Q: A tryptophan sits on a helix at the binding site of this target, a GrpB family protein from Actinomycetes.

The target sequence: MPFPDEPNTVALLDYQPQWRADFESLAGRLRDALGDHACAIDHVGSTSVPGLAAKDCVDIQVRVTTIDEARYVRLFAAIGFRCRPEPWNRVEISGRQECRKLVFAPPPGARRCNVHLRAQGGPNARFALLFRDYLRADETARQAWGAFKQRLALSVPDLPGYGQIKAAATEVLMTAAERWATETGWEPADQTPTVT

The starting minibinder, 86 residues long: MSAKVKEIIRKAPFLKVFFEYLEAKAKEKGAKTVEEVKKVFDEILMEGIPYAIYNGSDLELQSYMKPKKIALKNAPELIKEVVKLL

Computed backbone of the complex, before any changes:
Amino acid sequence: MPFPDEPNTVALLDYQPQWRADFESLAGRLRDALGDHACAIDHVGSTSVPGLAAKDCVDIQVRVTTIDEARYVRLFAAIGFRCRPEPWNRVEISGRQECRKLVFAPPPGARRCNVHLRAQGGPNARFALLFRDYLRADETARQAWGAFKQRLALSVPDLPGYGQIKAAATEVLMTAAERWATETGWEPADQTPTVT
Amino acid sequence: MSAKVKEIIRKAPFLKVFFEYLEAKAKEKGAKTVEEVKKVFDEILMEGIPYAIYNGSDLELQSYMKPKKIALKNAPELIKEVVKLL
Repeated sequence: MPFPDEPNTVALLDYQPQWRADFESLAGRLRDALGDHACAIDHVGSTSVPGLAAKDCVDIQVRVTTIDEARYVRLFAAIGFRCRPEPWNRVEISGRQECRKLVFAPPPGARRCNVHLRAQGGPNARFALLFRDYLRADETARQAWGAFKQRLALSVPDLPGYGQIKAAATEVLMTAAERWATETGWEPADQTPTVT
Repeated sequence: MSAKVKEIIRKAPFLKVFFEYLEAKAKEKGAKTVEEVKKVFDEILMEGIPYAIYNGSDLELQSYMKPKKIALKNAPELIKEVVKLL
């Protein structure tokens, strides 16, 4: 459930260059709050893909060694971020594996974002990066995905209905993304061997 | 917790988090009967609409629909167990 200060309607915008600037600002604040606990802070989701329509909400992934709920609830609370309590925000399935996660909402009045806390090297963290990198690389897939989401939002404007349909379509998209990863040798950037 | 529910949770550890959340919500709403707890269960399935499914790359079919499907499959046993605690 969105918090009372958060919208729960579906509205897409054409790509906004401001989304990258907002991510960089939020990432700085998150790095300051989390220190070395954050193995990486990634811009993910549709706002991370230039030319892709998205809801005006910046998706951020923070990768950590271990999901310690008490620790991260405290660290995020220190900068006003609120942990989403629902079980659907605390677990996800990726590559047939149950993956623990946490999701944090910003304080009221702040830049709308979702911060996804995931284990470094987990299949769910990899999935988020693959989605972004595939849609950044493949203009045809990006344009088709954008057109699909815009028409879906017009047809099914409530979040539950929109999300249910998009989840199935995302599985189809990501089958293509996995083939692209195999064909190109794609790996998440932070798993690249050090040459220096 | 019954042996059957323990086995269900062993096979799908996510269901421990879901069970605890269901119990807490059922207590908050004053639910006492199987029918009342089932109503709470159904409401929970509509909760947790992930902004990430709508806005991003990190919610796919498995991360949104599969945990709900697993919870639905096991609903009768989970609901009966919660009722015992109320």

How are its variants judged?

A: Each is compared with the baseline, the best design so far. Both the complexes and the binding outcomes are computed, not measured.

Q: The binder's Ile53, in helix 3, rests against the target's Gly163. What does I53W do?

A: Predicted affinity falls, and the binder cannot be placed reliably. An indole may be too bulky so near the target's backbone.

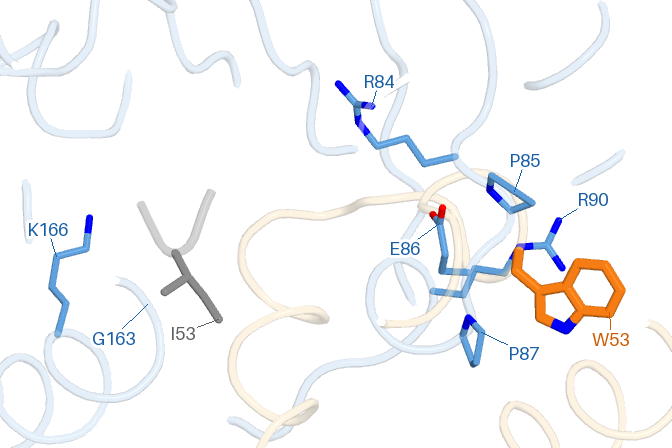
I53W overlaid on the baseline pose near target Gly163 and Lys166, with the old side chain gray, the new one orange and target residues blue. Dashes in these pictures mark polar contacts in a single prediction; only those that persist from model to model count as bonds in the text.

Q: In the same helix, Leu45 touches that tryptophan, target Trp88, and Glu47 touches target Met1. What about L45D with E47D?

A: The pair is expected to reduce affinity, and no dependable binding mode emerges. Putting a charge against an aromatic ring is a plausible cost, but the two mutations cannot be separated.

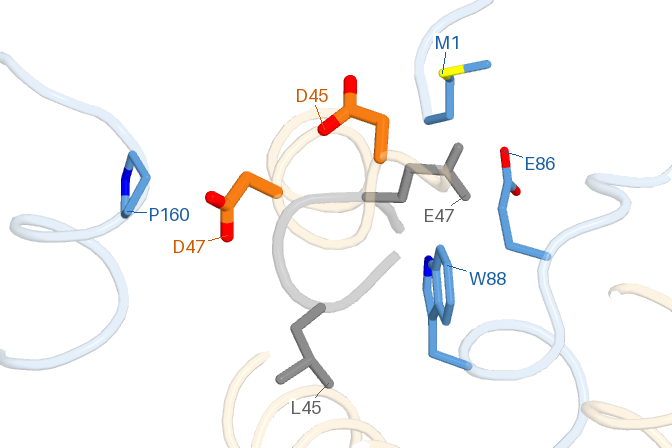
L45D and E47D with target Met1, Glu86, Trp88 and Pro160.

Q: Binder Asn55 grazes target Lys55, Asp59 and Asn114, while Asp58, in binder helix 4, has no steady partner. How does N55Y with D58L fare?

A: Predicted affinity decreases. The docking is uncertain, so contacts cannot explain why this more hydrophobic pair does worse.

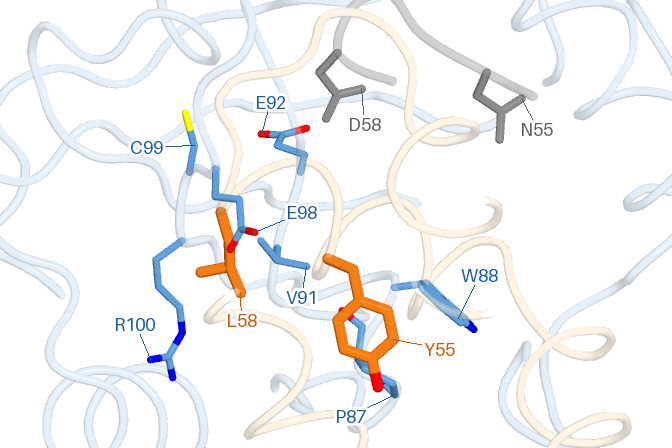
N55Y and D58L overlaid on the baseline pose, with target Trp88, Val91 and Glu98.

Q: Glu60, in binder helix 4, lies near another negative charge, target Glu92. What happens with E60R?

A: It is predicted to be deleterious, leaving the binder without a clear placement. Reversing the charge should relieve repulsion, so that contact does not account for the result.

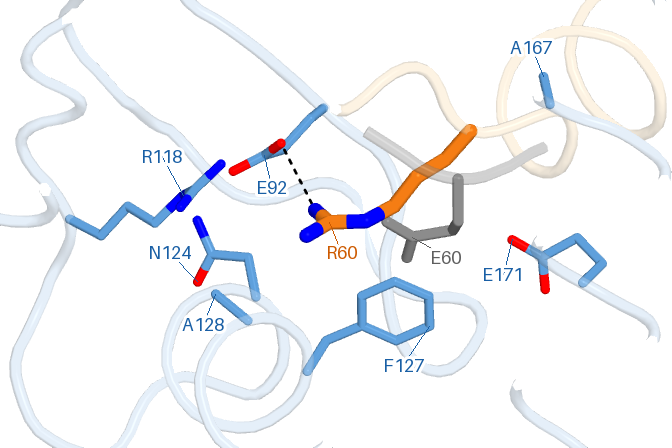
E60R with target Glu92, Arg118 and Glu171.

Q: Its neighbor Leu61 just brushes target Ala167. And L61F?

A: Predicted affinity falls, and the complex is poorly defined. There may be too little room for a rigid ring.

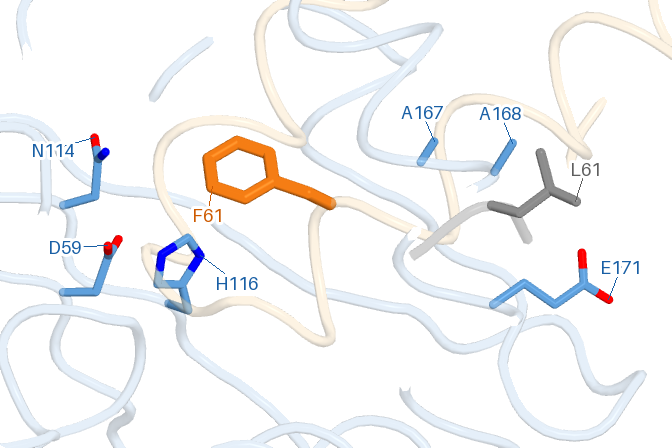
L61F overlaid on the baseline pose, with target His116, Ala167 and Glu171.

Q: In binder helix 3, Ile44 lightly touches target Trp88 and Met46 makes no lasting contact. What comes of I44L with M46E?

A: Together they are predicted to diminish binding. Without a trustworthy pose, neither the altered branching nor the added charge can be singled out.

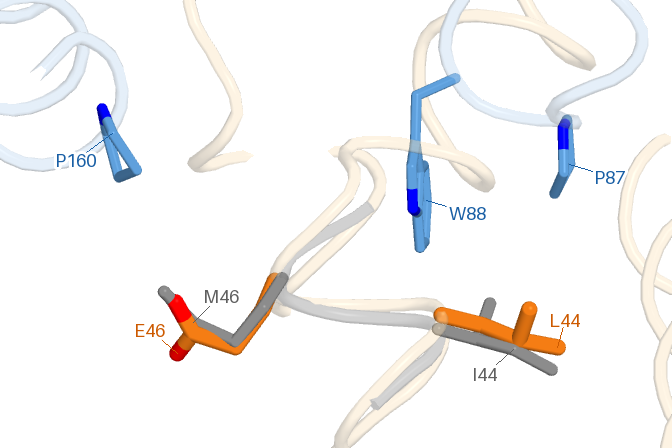
I44L and M46E overlaid on the baseline pose, with target Pro87, Trp88 and Pro160.

Q: And M46R alone, at that same noncontacting position?

A: Predicted affinity decreases, again with an unsettled pose. Both variants put a charge here, so methionine may support the binder's own hydrophobic packing.

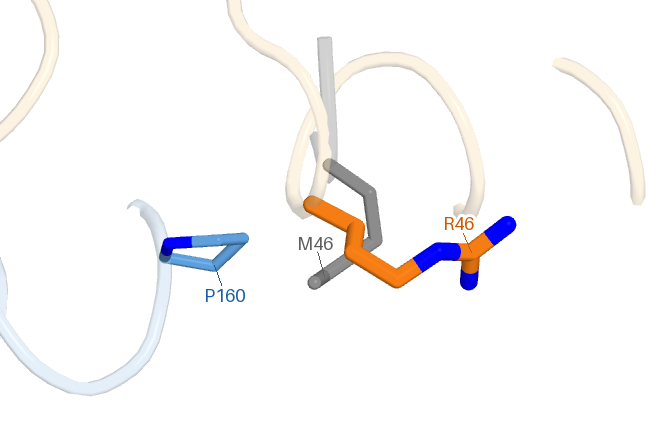
M46R overlaid on the baseline pose, with target Pro160.

Q: Ala12, in a binder loop, only skims target Glu98. What does A12S do?

A: Predicted affinity rises sharply, and this variant replaces the starting design as the baseline. Ser12 hydrogen-bonds to target Glu98, binder Pro13 gains contact with target Val91 and Glu98, and binder Val17 also reaches Val91. The small hydroxyl probably anchors the loop and seats helix 2 against the target's strands.

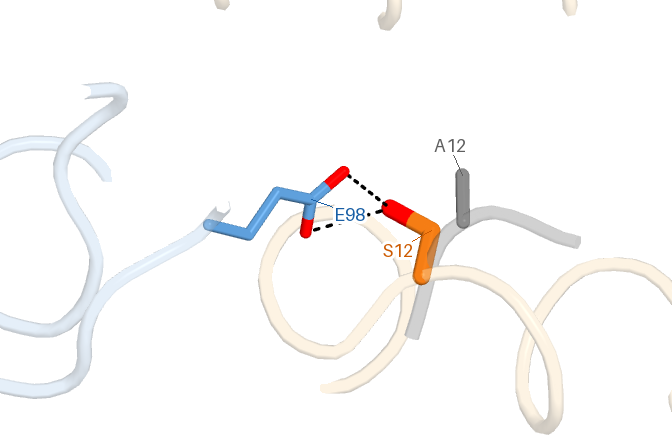
A12S with target Glu98.

Q: On this baseline, Gln62 in binder helix 4 leans on target Thr170. What about Q62M?

A: It is predicted to be neutral and is not kept. Methionine touches target Phe127, Ala167, Thr170 and Glu171, but binder Asp58 loses its packing against target Lys166. The gain and loss may cancel.

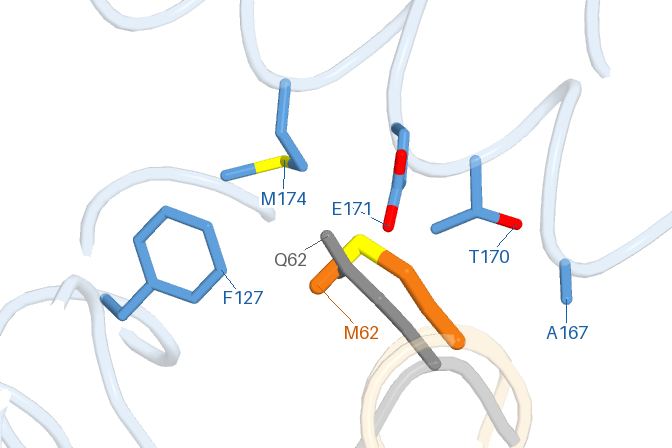
Q62M with target Phe127, Ala167, Thr170 and Glu171.

Q: Binder Glu60 now forms salt bridges with target Lys101 and Arg118, touches His116, and lies near the acidic Asp59 and Glu92. What does E60R do here?

A: Predicted affinity falls steeply, and no reliable pose remains. Arginine would replace two attractions with repulsions, which suggests that the target's basic residues matter more here than its acidic ones.

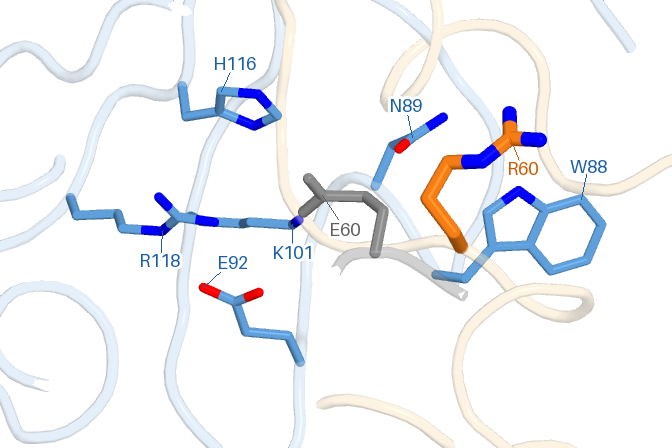
E60R overlaid on the baseline pose, with target Glu92, Lys101, His116 and Arg118.

Q: Pro67, in binder helix 4, contacts target Ile93. How does P67Q fare?

A: It is expected to enhance affinity and joins A12S in the baseline. Gln67 lies against target Trp88 and Ile93 and hydrogen-bonds to the backbone of Val91. Proline cannot donate such a bond, and glutamine probably suits the helix better too. Elsewhere, binder Glu47 and Tyr51 gain contacts with target Met1 and Pro2, while binder Tyr54 and Asn55 lose hydrogen bonds.

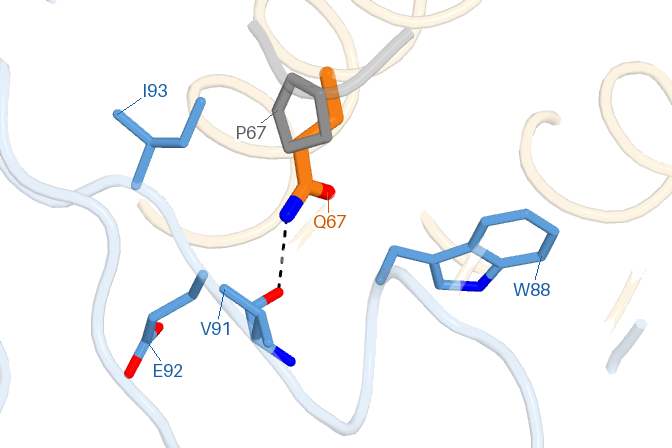
P67Q with target Trp88, Val91 and Ile93.

Q: Binder Pro50, in helix 3, sits against target Met1 and Pro2, and binder Ile70 grazes target Ile93 and Glu98. What about P50R with I70M?

A: Predicted affinity increases, and both are carried forward. Arg50 only brushes target Leu159, and Met70 stays as peripheral as isoleucine. However, binder Leu61 now meets target Tyr162, and binder Glu47 bonds to the target's Met1 backbone through its side chain instead of its main chain. Binder Asn55 loses contact with target Glu6. Removing a proline may let helix 3 settle better, though neither mutation is tested alone.

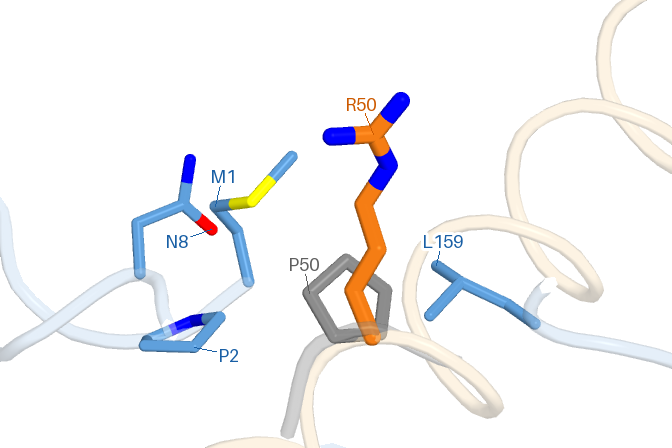
P50R with target Met1, Pro2, Asn8 and Leu159.

Q: Pro13, in binder helix 2, rests on target Val91 and Glu98. And P13K?

A: Predicted affinity is essentially unchanged, so proline stays. Lysine keeps the Val91 contact and bonds to Glu98 through its backbone, while binder Asn55 slips off target Pro2. No salt bridge appears, perhaps explaining why the charge adds nothing.

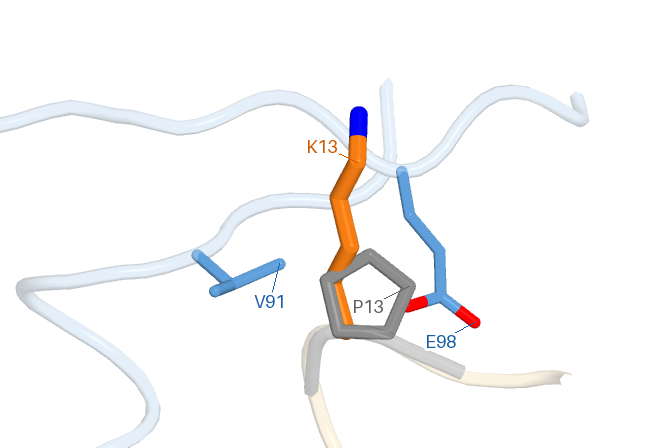
P13K with target Val91 and Glu98.

Q: Binder Gly48 and Lys68 make only glancing contact, with target Trp88 and Pro160 respectively. What follows from G48Y with K68V?

A: The combination is predicted to diminish binding. Tyr48 meets Trp88, but binder Ile44 loses its packing on that ring, and Val68 finds no steady partner. Tyrosine may displace an existing contact, or valine may sit poorly in helix 4.

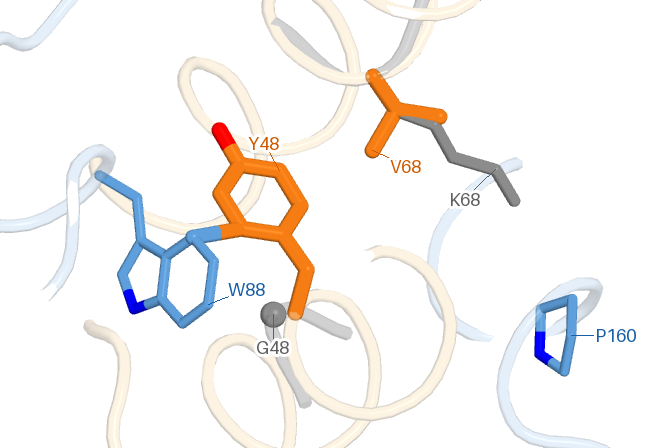
G48Y and K68V with target Trp88 and Pro160.

Q: In the baseline, binder Ile44 lies against target Trp88. What does I44M do?

A: It is predicted to be neutral, and the baseline stands. Methionine only skims the ring, and binder Val17 loses contact with target Val91, so these contacts appear to tolerate some loosening.

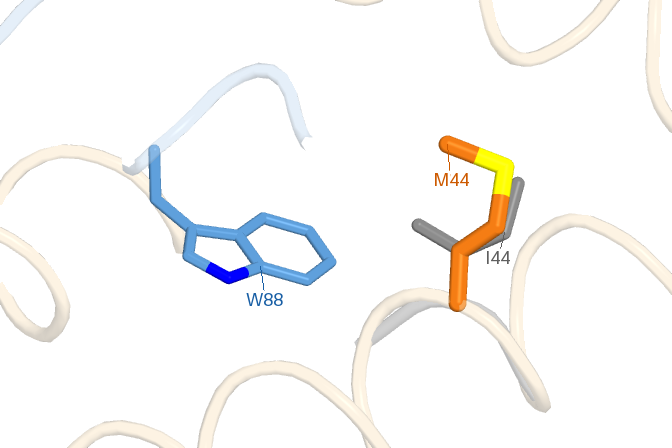
I44M with target Trp88.

Q: Ala52, in binder helix 3, lightly touches target Lys55. What about A52Y?

A: Predicted affinity falls. Tyr52 contacts target Trp88, hydrogen-bonds to its backbone, and bonds to target Lys55 through its own backbone. Binder Tyr54 also gains a bond to target Asn8. But binder Tyr51 switches its hydrogen bond from target Asn89 to Arg84, and binder Leu61 leaves target Tyr162. The large ring probably disturbs more than its new bonds repay.

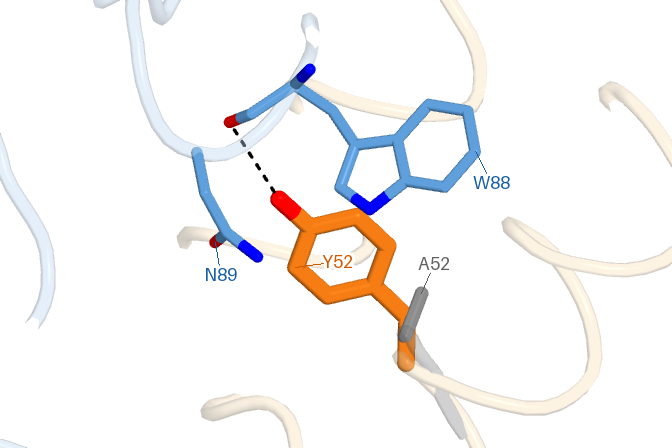
A52Y with target Trp88 and Asn89.

Q: Which design ranks best overall?

A: The one carrying A12S, P50R, P67Q and I70M. Its predicted affinity is far above that of the start, and its interface is modelled with confidence.

Its sequence: MSAKVKEIIRKSPFLKVFFEYLEAKAKEKGAKTVEEVKKVFDEILMEGIRYAIYNGSDLELQSYMKQKKMALKNAPELIKEVVKLL

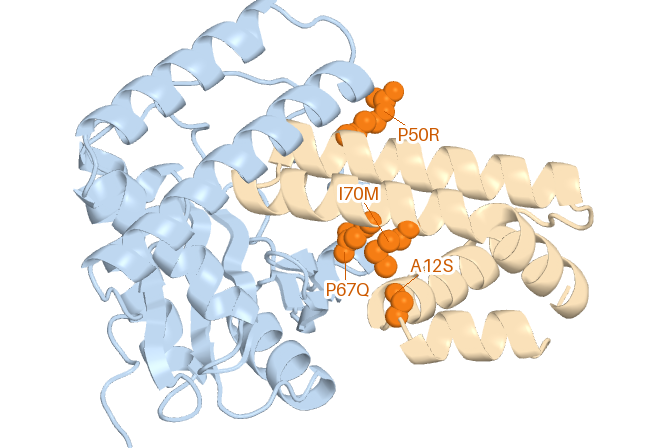
The final complex, with the target pale blue, the binder pale orange and side chains that differ from the start as orange spheres.

Q: So what does this target want from a binder?

A: The predictions favor hydrogen-bond donors facing the target's strands: Ser12 for target Glu98, and Gln67 for the backbone of target Val91. Nearby, they favor nonpolar and aromatic cover, with binder Phe14, Val17, Phe18 and Tyr21 on target Pro87, and binder Ile44, Tyr51 and Tyr64 around target Trp88. Binder Ile49, Ile53 and Leu61 cover a second patch at target Leu159 and Tyr162.

Acidic side chains suit the start of helix 4. In the final model, binder Glu60 pairs with target Lys101, and binder Asp58 with target Lys149 and Lys166. Replacing the helical prolines at binder positions 50 and 67 is also favored, the former only as tested alongside I70M.

The predictions disfavor arginine at binder position 60, large aromatics at 52, 53 and 61, and charge at 46. Paired mutations also cast doubt on an acid at 45 and bulk at 48. Extra contacts alone do not raise predicted affinity when they come at the expense of existing ones.